Biochemist: The target is a bacterial NADPH-dependent 7-cyano-7-deazaguanine reductase: MQSDESRRDILEVFDNTFPNRDYEIETICPEFTSVCPKTGQPDFGVIEFRYVPDEVCVELKSLKFYLQSFRNDGIFYENVTNTILDDLVAKLAPRKITVTAKFSPRGGISTNVVVNWEKPAN

The starting design is a 70-residue minibinder: GRPLPPIGTPEFRRYADKYIDVAQRYKRQNRRTLTDELFEAFRDRLDAFVDRRFDAFLALSDDEVIRAVQ

Folding the sequences together gives this model.
Amino acid sequence: MQSDESRRDILEVFDNTFPNRDYEIETICPEFTSVCPKTGQPDFGVIEFRYVPDEVCVELKSLKFYLQSFRNDGIFYENVTNTILDDLVAKLAPRKITVTAKFSPRGGISTNVVVNWEKPAN
Amino acid sequence: GRPLPPIGTPEFRRYADKYIDVAQRYKRQNRRTLTDELFEAFRDRLDAFVDRRFDAFLALSDDEVIRAVQ
Repeated sequence: MQSDESRRDILEVFDNTFPNRDYEIETICPEFTSVCPKTGQPDFGVIEFRYVPDEVCVELKSLKFYLQSFRNDGIFYENVTNTILDDLVAKLAPRKITVTAKFSPRGGISTNVVVNWEKPAN
Repeated sequence: GRPLPPIGTPEFRRYADKYIDVAQRYKRQNRRTLTDELFEAFRDRLDAFVDRRFDAFLALSDDEVIRAVQ
């Protein structure tokens, strides 16, 4: 999934200048949207992720554009959340990361999708 | 009502962008009082308006749409 036109390439990174300690960054992105693939109706959510950086951190303006790129995509909640995890792992190679997507209710049902990844031990 | 434009078409993009803009504007206008239940109810009314009045939905301003569905 690495090409000049891939969605992943929207994400930019900058150097982690404190690589000698573990610290957690929590980023909360409250205006996420995508589209239900069955109905064509927009879905609304909050994307939260917590990660322990290794060599790099995500640049937040690029993260905003990356998340906005989903707004017309017909994609199930489970799939979009896993796609976001995979893209963040590929660009950040964090020591660990958890992505939580909290979707606004439809028909009285709220869905949260929680996905995580941890860099393998040496 | 009529079916929505197919996902991936320019007409679908206009619909989805407008819907999202209207819904986010509604959330910002009601930030202090908004609950999940109120936002779901608003989206249900917006969906009904889109189904009943698709051309008007696209043509009206975001605020005019919000007023029409309240």

Where do they meet?

Structural biologist: The binder's first helix crosses target Thr33, Val35, Pro42 and Phe44 and reaches Arg71 and Asn72. Its second helix meets the target loop from Ser104 to Gly108, and its opening loop lies by target Gly40. These structures and binding effects are all computed, not measured, and may be mistaken.

Biochemist: Would the binder bind better or worse after changing its Ala16 to Ile?

Structural biologist: Worse, the prediction says. Alanine only grazes target Pro42 and Asn72. Isoleucine packs against target Val35 and Pro42, but binder Tyr15 and Ile20 lose Pro42, and binder Asp17 loses its hydrogen bond to target Asn72. The branched side chain probably crowds its neighbours.

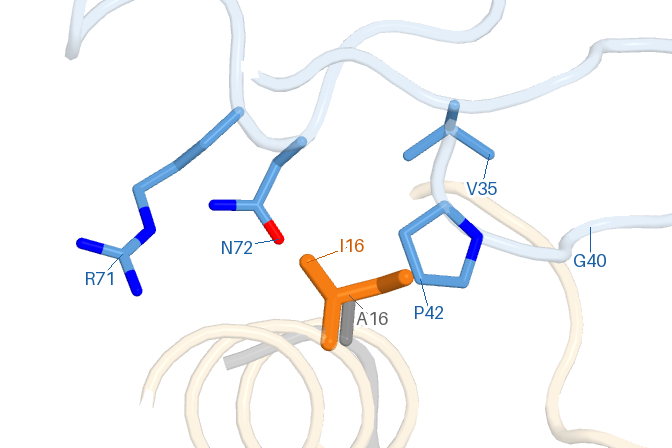
Ala16 to Ile near target Val35, Pro42 and Asn72, with the old side chain gray, the new one orange and target residues blue. Throughout, dashed lines are the polar contacts of just the one model drawn; the description keeps to bonds found in a majority of the models.

Biochemist: Do Asp17 to Gln, Tyr19 to Gln, Gln24 to Asn and Asp47 to Leu leave binding intact?

Structural biologist: No, predicted binding is badly impaired, with no reliable pose. The aspartates formed salt bridges with target Arg71 and Arg106, and the tyrosine covered Pro42 and Phe44. Losing both charges and the ring may be too much.

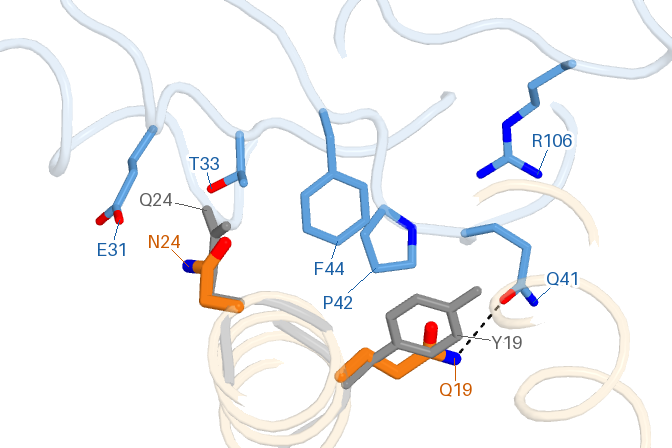
Tyr19 to Gln and Gln24 to Asn near target Thr33, Pro42 and Phe44.

Biochemist: Is Phe12 to Met a neutral change for binding?

Structural biologist: Yes, about neutral in the model. Methionine keeps target Gly40 but loses Val35, while small gains and losses elsewhere seem to cancel. The parent sequence, our best so far, stays.

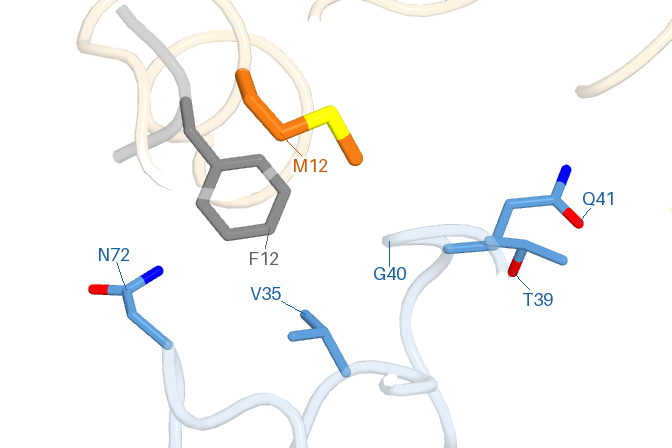
Phe12 to Met near target Val35 and Gly40.

Biochemist: What happens with Leu4 to Phe, Tyr15 to Arg, Gln24 to Met and Asp36 to Tyr?

Structural biologist: Predicted binding weakens. Phenylalanine reaches target Gln41 and Pro42, and methionine adds Glu31, but position 15 leaves Pro42 and position 36 leaves Pro105. Those lost proline contacts may outweigh the gains.

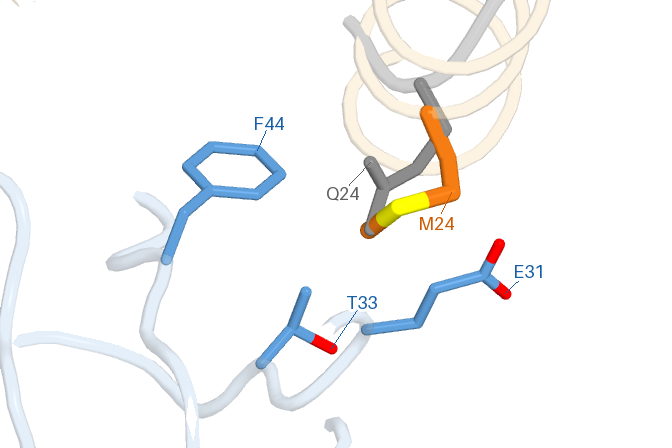
Gln24 to Met near target Glu31, Thr33 and Phe44.

Biochemist: Compare the parent with a variant carrying Ala16 to Gln, Asp17 to Trp, Asp36 to Tyr and Glu40 to Gly.

Structural biologist: It should bind far more weakly, and has no dependable pose. Glu40 hydrogen-bonded to the backbone of target Gly107 and Gly108, which glycine has no side chain to do. Tryptophan also removes a charge facing target Arg71.

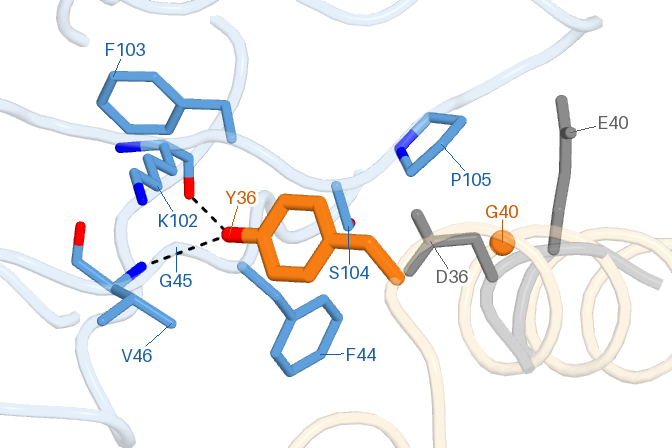
Asp36 to Tyr and Glu40 to Gly near target Ser104 and Pro105.

Biochemist: Better or worse after Phe12 to Trp, Arg13 to Gln, Tyr19 to Trp and Lys27 to Arg?

Structural biologist: Worse, by prediction. The tryptophans add a hydrogen bond to target Gly40's backbone and packing against Asn72 and Asp43, but binder positions 13 and 17 lose their hydrogen bonds to Asn72. The larger rings may disturb the fit.

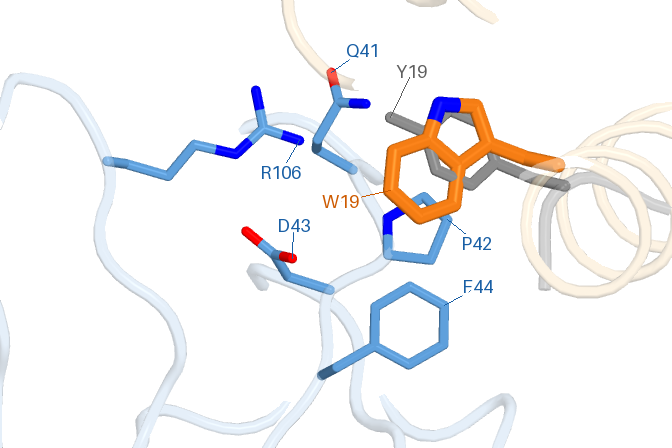
Tyr19 to Trp near target Pro42, Asp43 and Phe44.

Biochemist: Does binding survive Ile7 to Gly, Ala16 to Gly, Glu40 to Arg and Asp47 to Glu?

Structural biologist: It is predicted to suffer heavily, with no trustworthy pose. Ile7 covered target Val35, Pro37 and Gly40, which glycine can hardly do, and arginine at 40 would put a positive charge beside target Arg106.

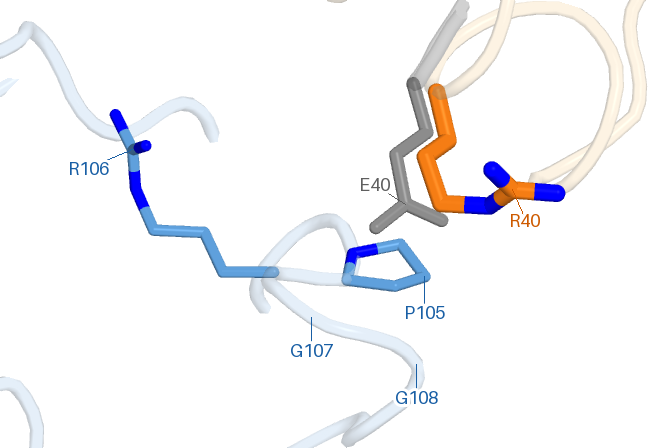
Glu40 to Arg near target Arg106, Gly107 and Gly108.

Biochemist: Is Phe12 to Tyr neutral?

Structural biologist: No, it is modelled as detrimental. Tyrosine keeps target Val35 and Gly40 and adds a hydrogen bond to Gly40's backbone. Binder Glu40 loses its packing against target Arg106, but the contacts don't clearly explain the decline.

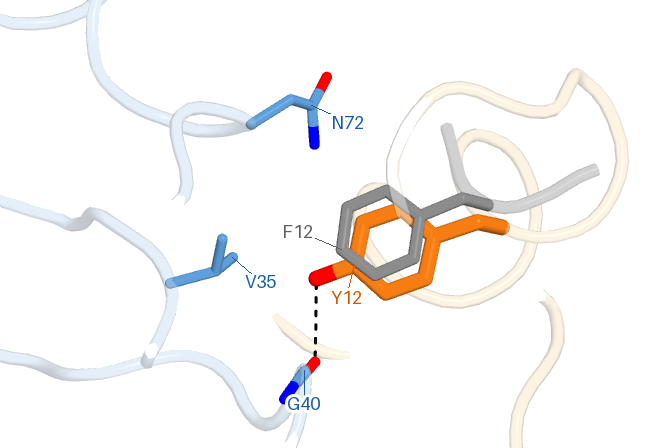
Phe12 to Tyr near target Val35 and Gly40.

Biochemist: What if we go with Arg13 to Tyr, Gln24 to Asn, Asp36 to Tyr and Arg43 to Tyr?

Structural biologist: Expected binding falls sharply, and no convincing pose emerges. The arginines hydrogen-bonded to target Asn72 and the backbone of Pro105, and rigid rings may be unable to replace those flexible donors.

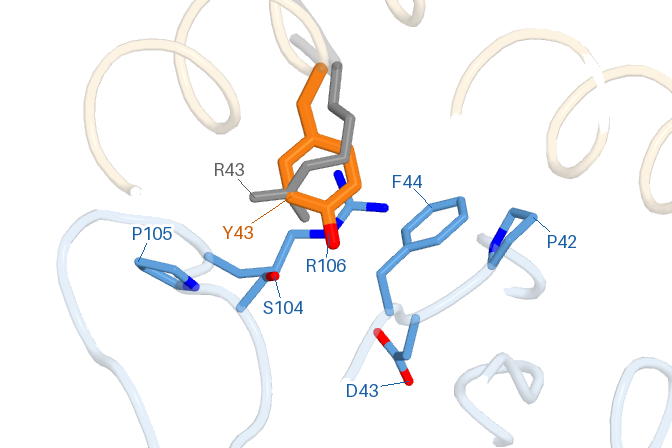
Arg43 to Tyr near target Phe44, Pro105 and Arg106.

Biochemist: How does a variant with Ala16 to Gln, Phe39 to Met, Arg43 to Leu and Asp47 to Leu compare?

Structural biologist: It binds much more weakly in the model. Glutamine gains hydrogen bonds to target Gly40 and Asn72, but methionine loses Phe44, and the leucines give up the Pro105 hydrogen bond and Arg106 salt bridge. Binder Ile7 also loses its packing.

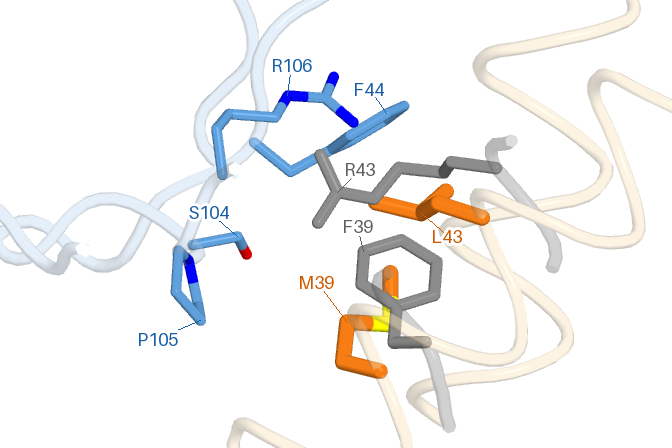
Arg43 to Leu and Phe39 to Met near target Phe44, Ser104 and Pro105.

Biochemist: Better or worse after Gln24 to Leu?

Structural biologist: Neither; it should be similar. Leucine keeps target Phe44 and adds Glu31 and Thr33, yet the broader contact brings no clear benefit, so the parent stays.

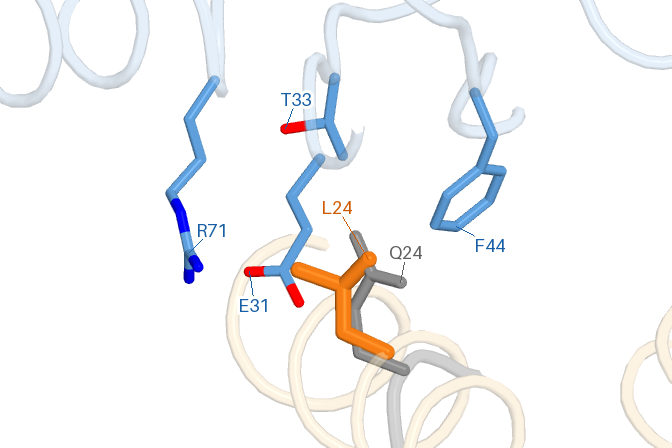
Gln24 to Leu near target Glu31, Thr33 and Phe44.

Biochemist: Does Ala23 to Val leave binding intact?

Structural biologist: No, it impairs predicted binding. Both residues touch target Phe44, but with valine there, binder Gln24 loses that ring. Space here seems tight.

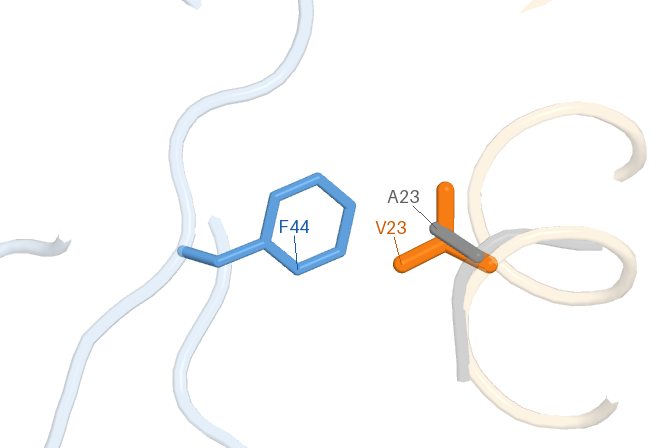
Ala23 to Val beside target Phe44.

Biochemist: Are Arg13 to Lys, Ile20 to Ala, Ala23 to Gly and Gln24 to Leu neutral together?

Structural biologist: No, they are predicted to be beneficial, and this becomes the parent sequence. Lysine loses the hydrogen bond to target Asn72, positions 20 and 23 largely withdraw from Phe44, and leucine spans Glu31, Thr33 and Phe44. Binder Asp17 even loses its salt bridge. Smaller side chains may let the helix settle better, but no single substitution can take the credit.

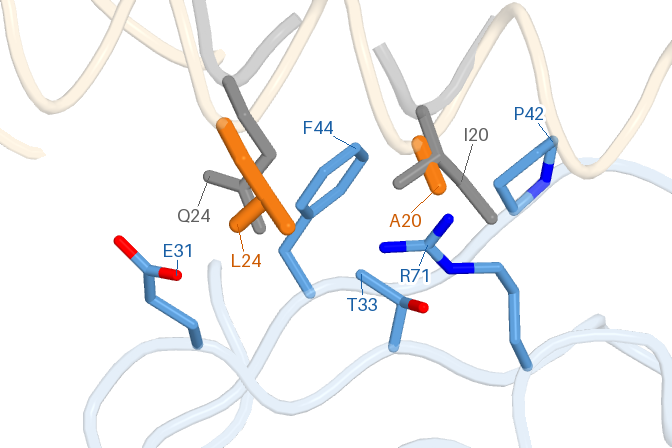
Ile20 to Ala and Gln24 to Leu near target Glu31, Thr33 and Phe44.

Biochemist: What happens to that parent with Ala16 to Gly, Asp17 to Trp, Tyr19 to Arg and Glu40 to Lys?

Structural biologist: Computed binding gets far weaker, without a reliable pose. The ring over target Pro42 and Phe44 goes, as do the carboxylates that bonded to Asn72, Gly107 and Gly108. Target Arg106 may also repel the lysine.

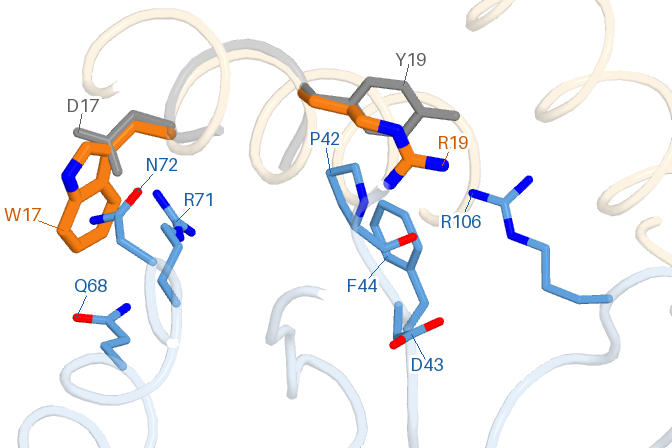
Tyr19 to Arg and Asp17 to Trp, laid onto the earlier design's pose, near target Pro42, Phe44 and Asn72.

Biochemist: Compare Leu4 to His, Tyr15 to Ile, Asp17 to Leu and Gly23 to Ile with the parent.

Structural biologist: That variant is expected to bind far more weakly. Position 15 loses target Pro42, and position 17 trades its Asn72 hydrogen bond for contact with Arg71. Isoleucine at 23 reaches Phe44, but binder Ala20 loses target Thr33, perhaps because the helix is displaced.

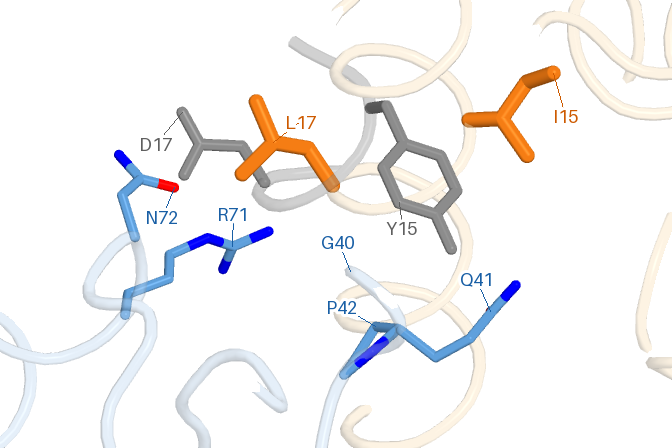
Asp17 to Leu and Tyr15 to Ile near target Pro42, Arg71 and Asn72.

Biochemist: Better or worse after Glu40 to Asp, Arg43 to Gly, Asp44 to Gln and Asp47 to Met?

Structural biologist: Much worse, the model suggests. Aspartate at 40 keeps the bonds to target Gly107 and Gly108, so likelier causes are position 43 losing Phe44, Pro105 and Arg106, and position 47 losing its salt bridge.

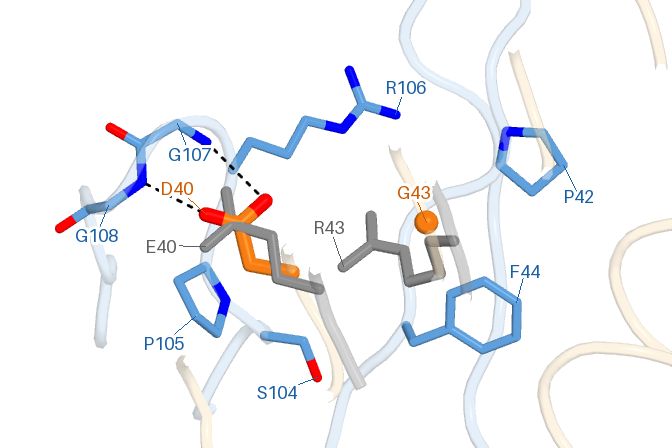
Glu40 to Asp and Arg43 to Gly near target Phe44 and the Pro105 to Gly108 loop.

Biochemist: Does binding hold with Tyr15 to Phe, Gly23 to Met, Arg28 to Gln and Asp47 to Glu?

Structural biologist: No, it is severely impaired in the prediction. Phenylalanine keeps target Pro42 and glutamate keeps Arg106, but position 28 loses its salt bridge to Glu31. Methionine meets Phe44 while binder Ala20 and Leu24 lose target Thr33, again suggesting crowding.

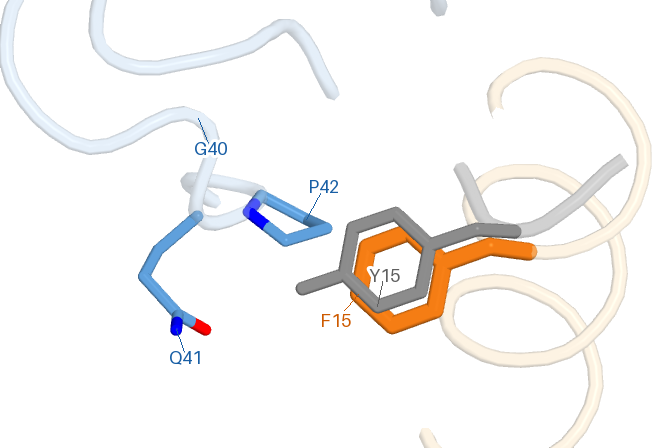
Tyr15 to Phe near target Gln41 and Pro42.

Biochemist: Is Phe12 to His neutral?

Structural biologist: No, it is predicted to help, and becomes the new parent. Histidine keeps target Val35 and hydrogen-bonds to Gly40's backbone, while binder Ile7 regains Val35. Tyrosine and tryptophan made that bond too, in poorer variants of the earlier parent, so histidine's compactness probably matters.

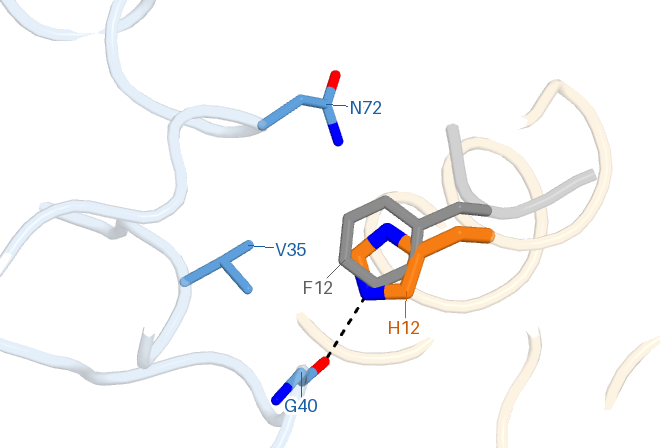
Phe12 to His near target Val35 and Gly40.

Biochemist: What happens with Lys13 to Glu, Ala16 to Lys, Asp17 to Lys and Ala20 to Gly?

Structural biologist: Predicted binding drops steeply, with no credible pose. Asp17's bond to target Asn72 and Ala20's packing against Thr33 are given up, and two new positive charges would lie near target Arg71.

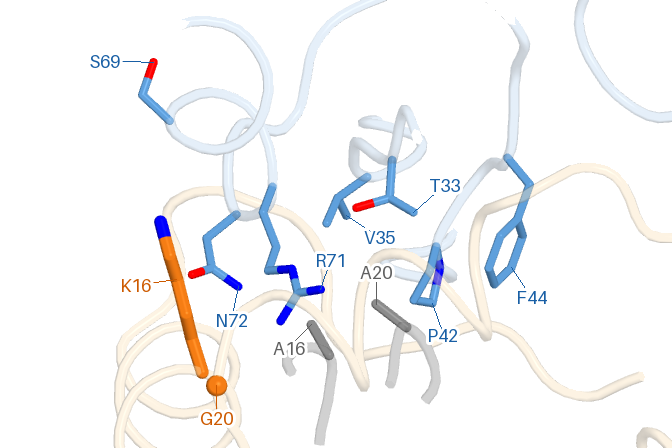
Ala20 to Gly and Ala16 to Lys, laid onto the earlier design's pose, near target Thr33, Val35 and Arg71.

Biochemist: Which design comes out best?

Structural biologist: The one carrying His12, Lys13, Ala20, Gly23 and Leu24, confidently modelled and predicted to bind far better than the start: GRPLPPIGTPEHKRYADKYADVGLRYKRQNRRTLTDELFEAFRDRLDAFVDRRFDAFLALSDDEVIRAVQ

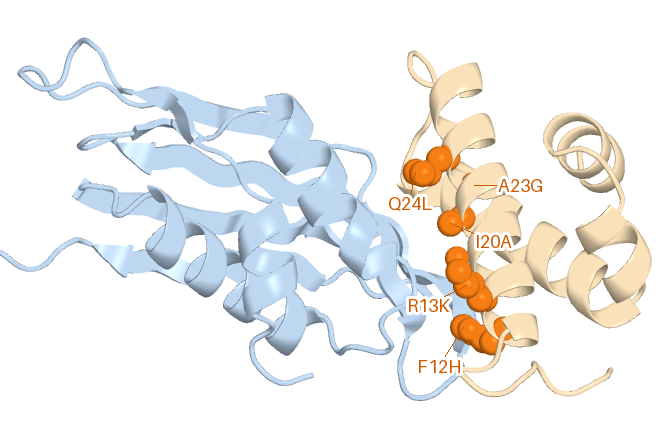
The final complex, with the target pale blue, the binder pale orange and side chains that differ from the start as orange spheres.

Biochemist: So what does this target want from a binder?

Structural biologist: The predictions favor a close-fitting first helix, with small residues at 16, 20 and 23. Binder Ile7 and a compact hydrogen-bonding ring at 12 cover target Val35 and Gly40. Aromatics at 15, 19 and 39, with Leu24, cover target Pro42 and Phe44.

Around that core, they favor binder Asp17 for target Asn72, Asp21 for Arg71, Arg28 for Glu31 and Asp47 for Arg106. An acid at binder position 40 and arginine at 43 hold the backbone of the target's Pro105 to Gly108 loop. These polar roles are less certain, since they are inferred from contacts and grouped substitutions.

Avoid bulk at 16 and 23, rings larger than phenylalanine at 12, and stripping or reversing the acids facing the target's arginines. Extra contacts alone don't ensure better predicted binding.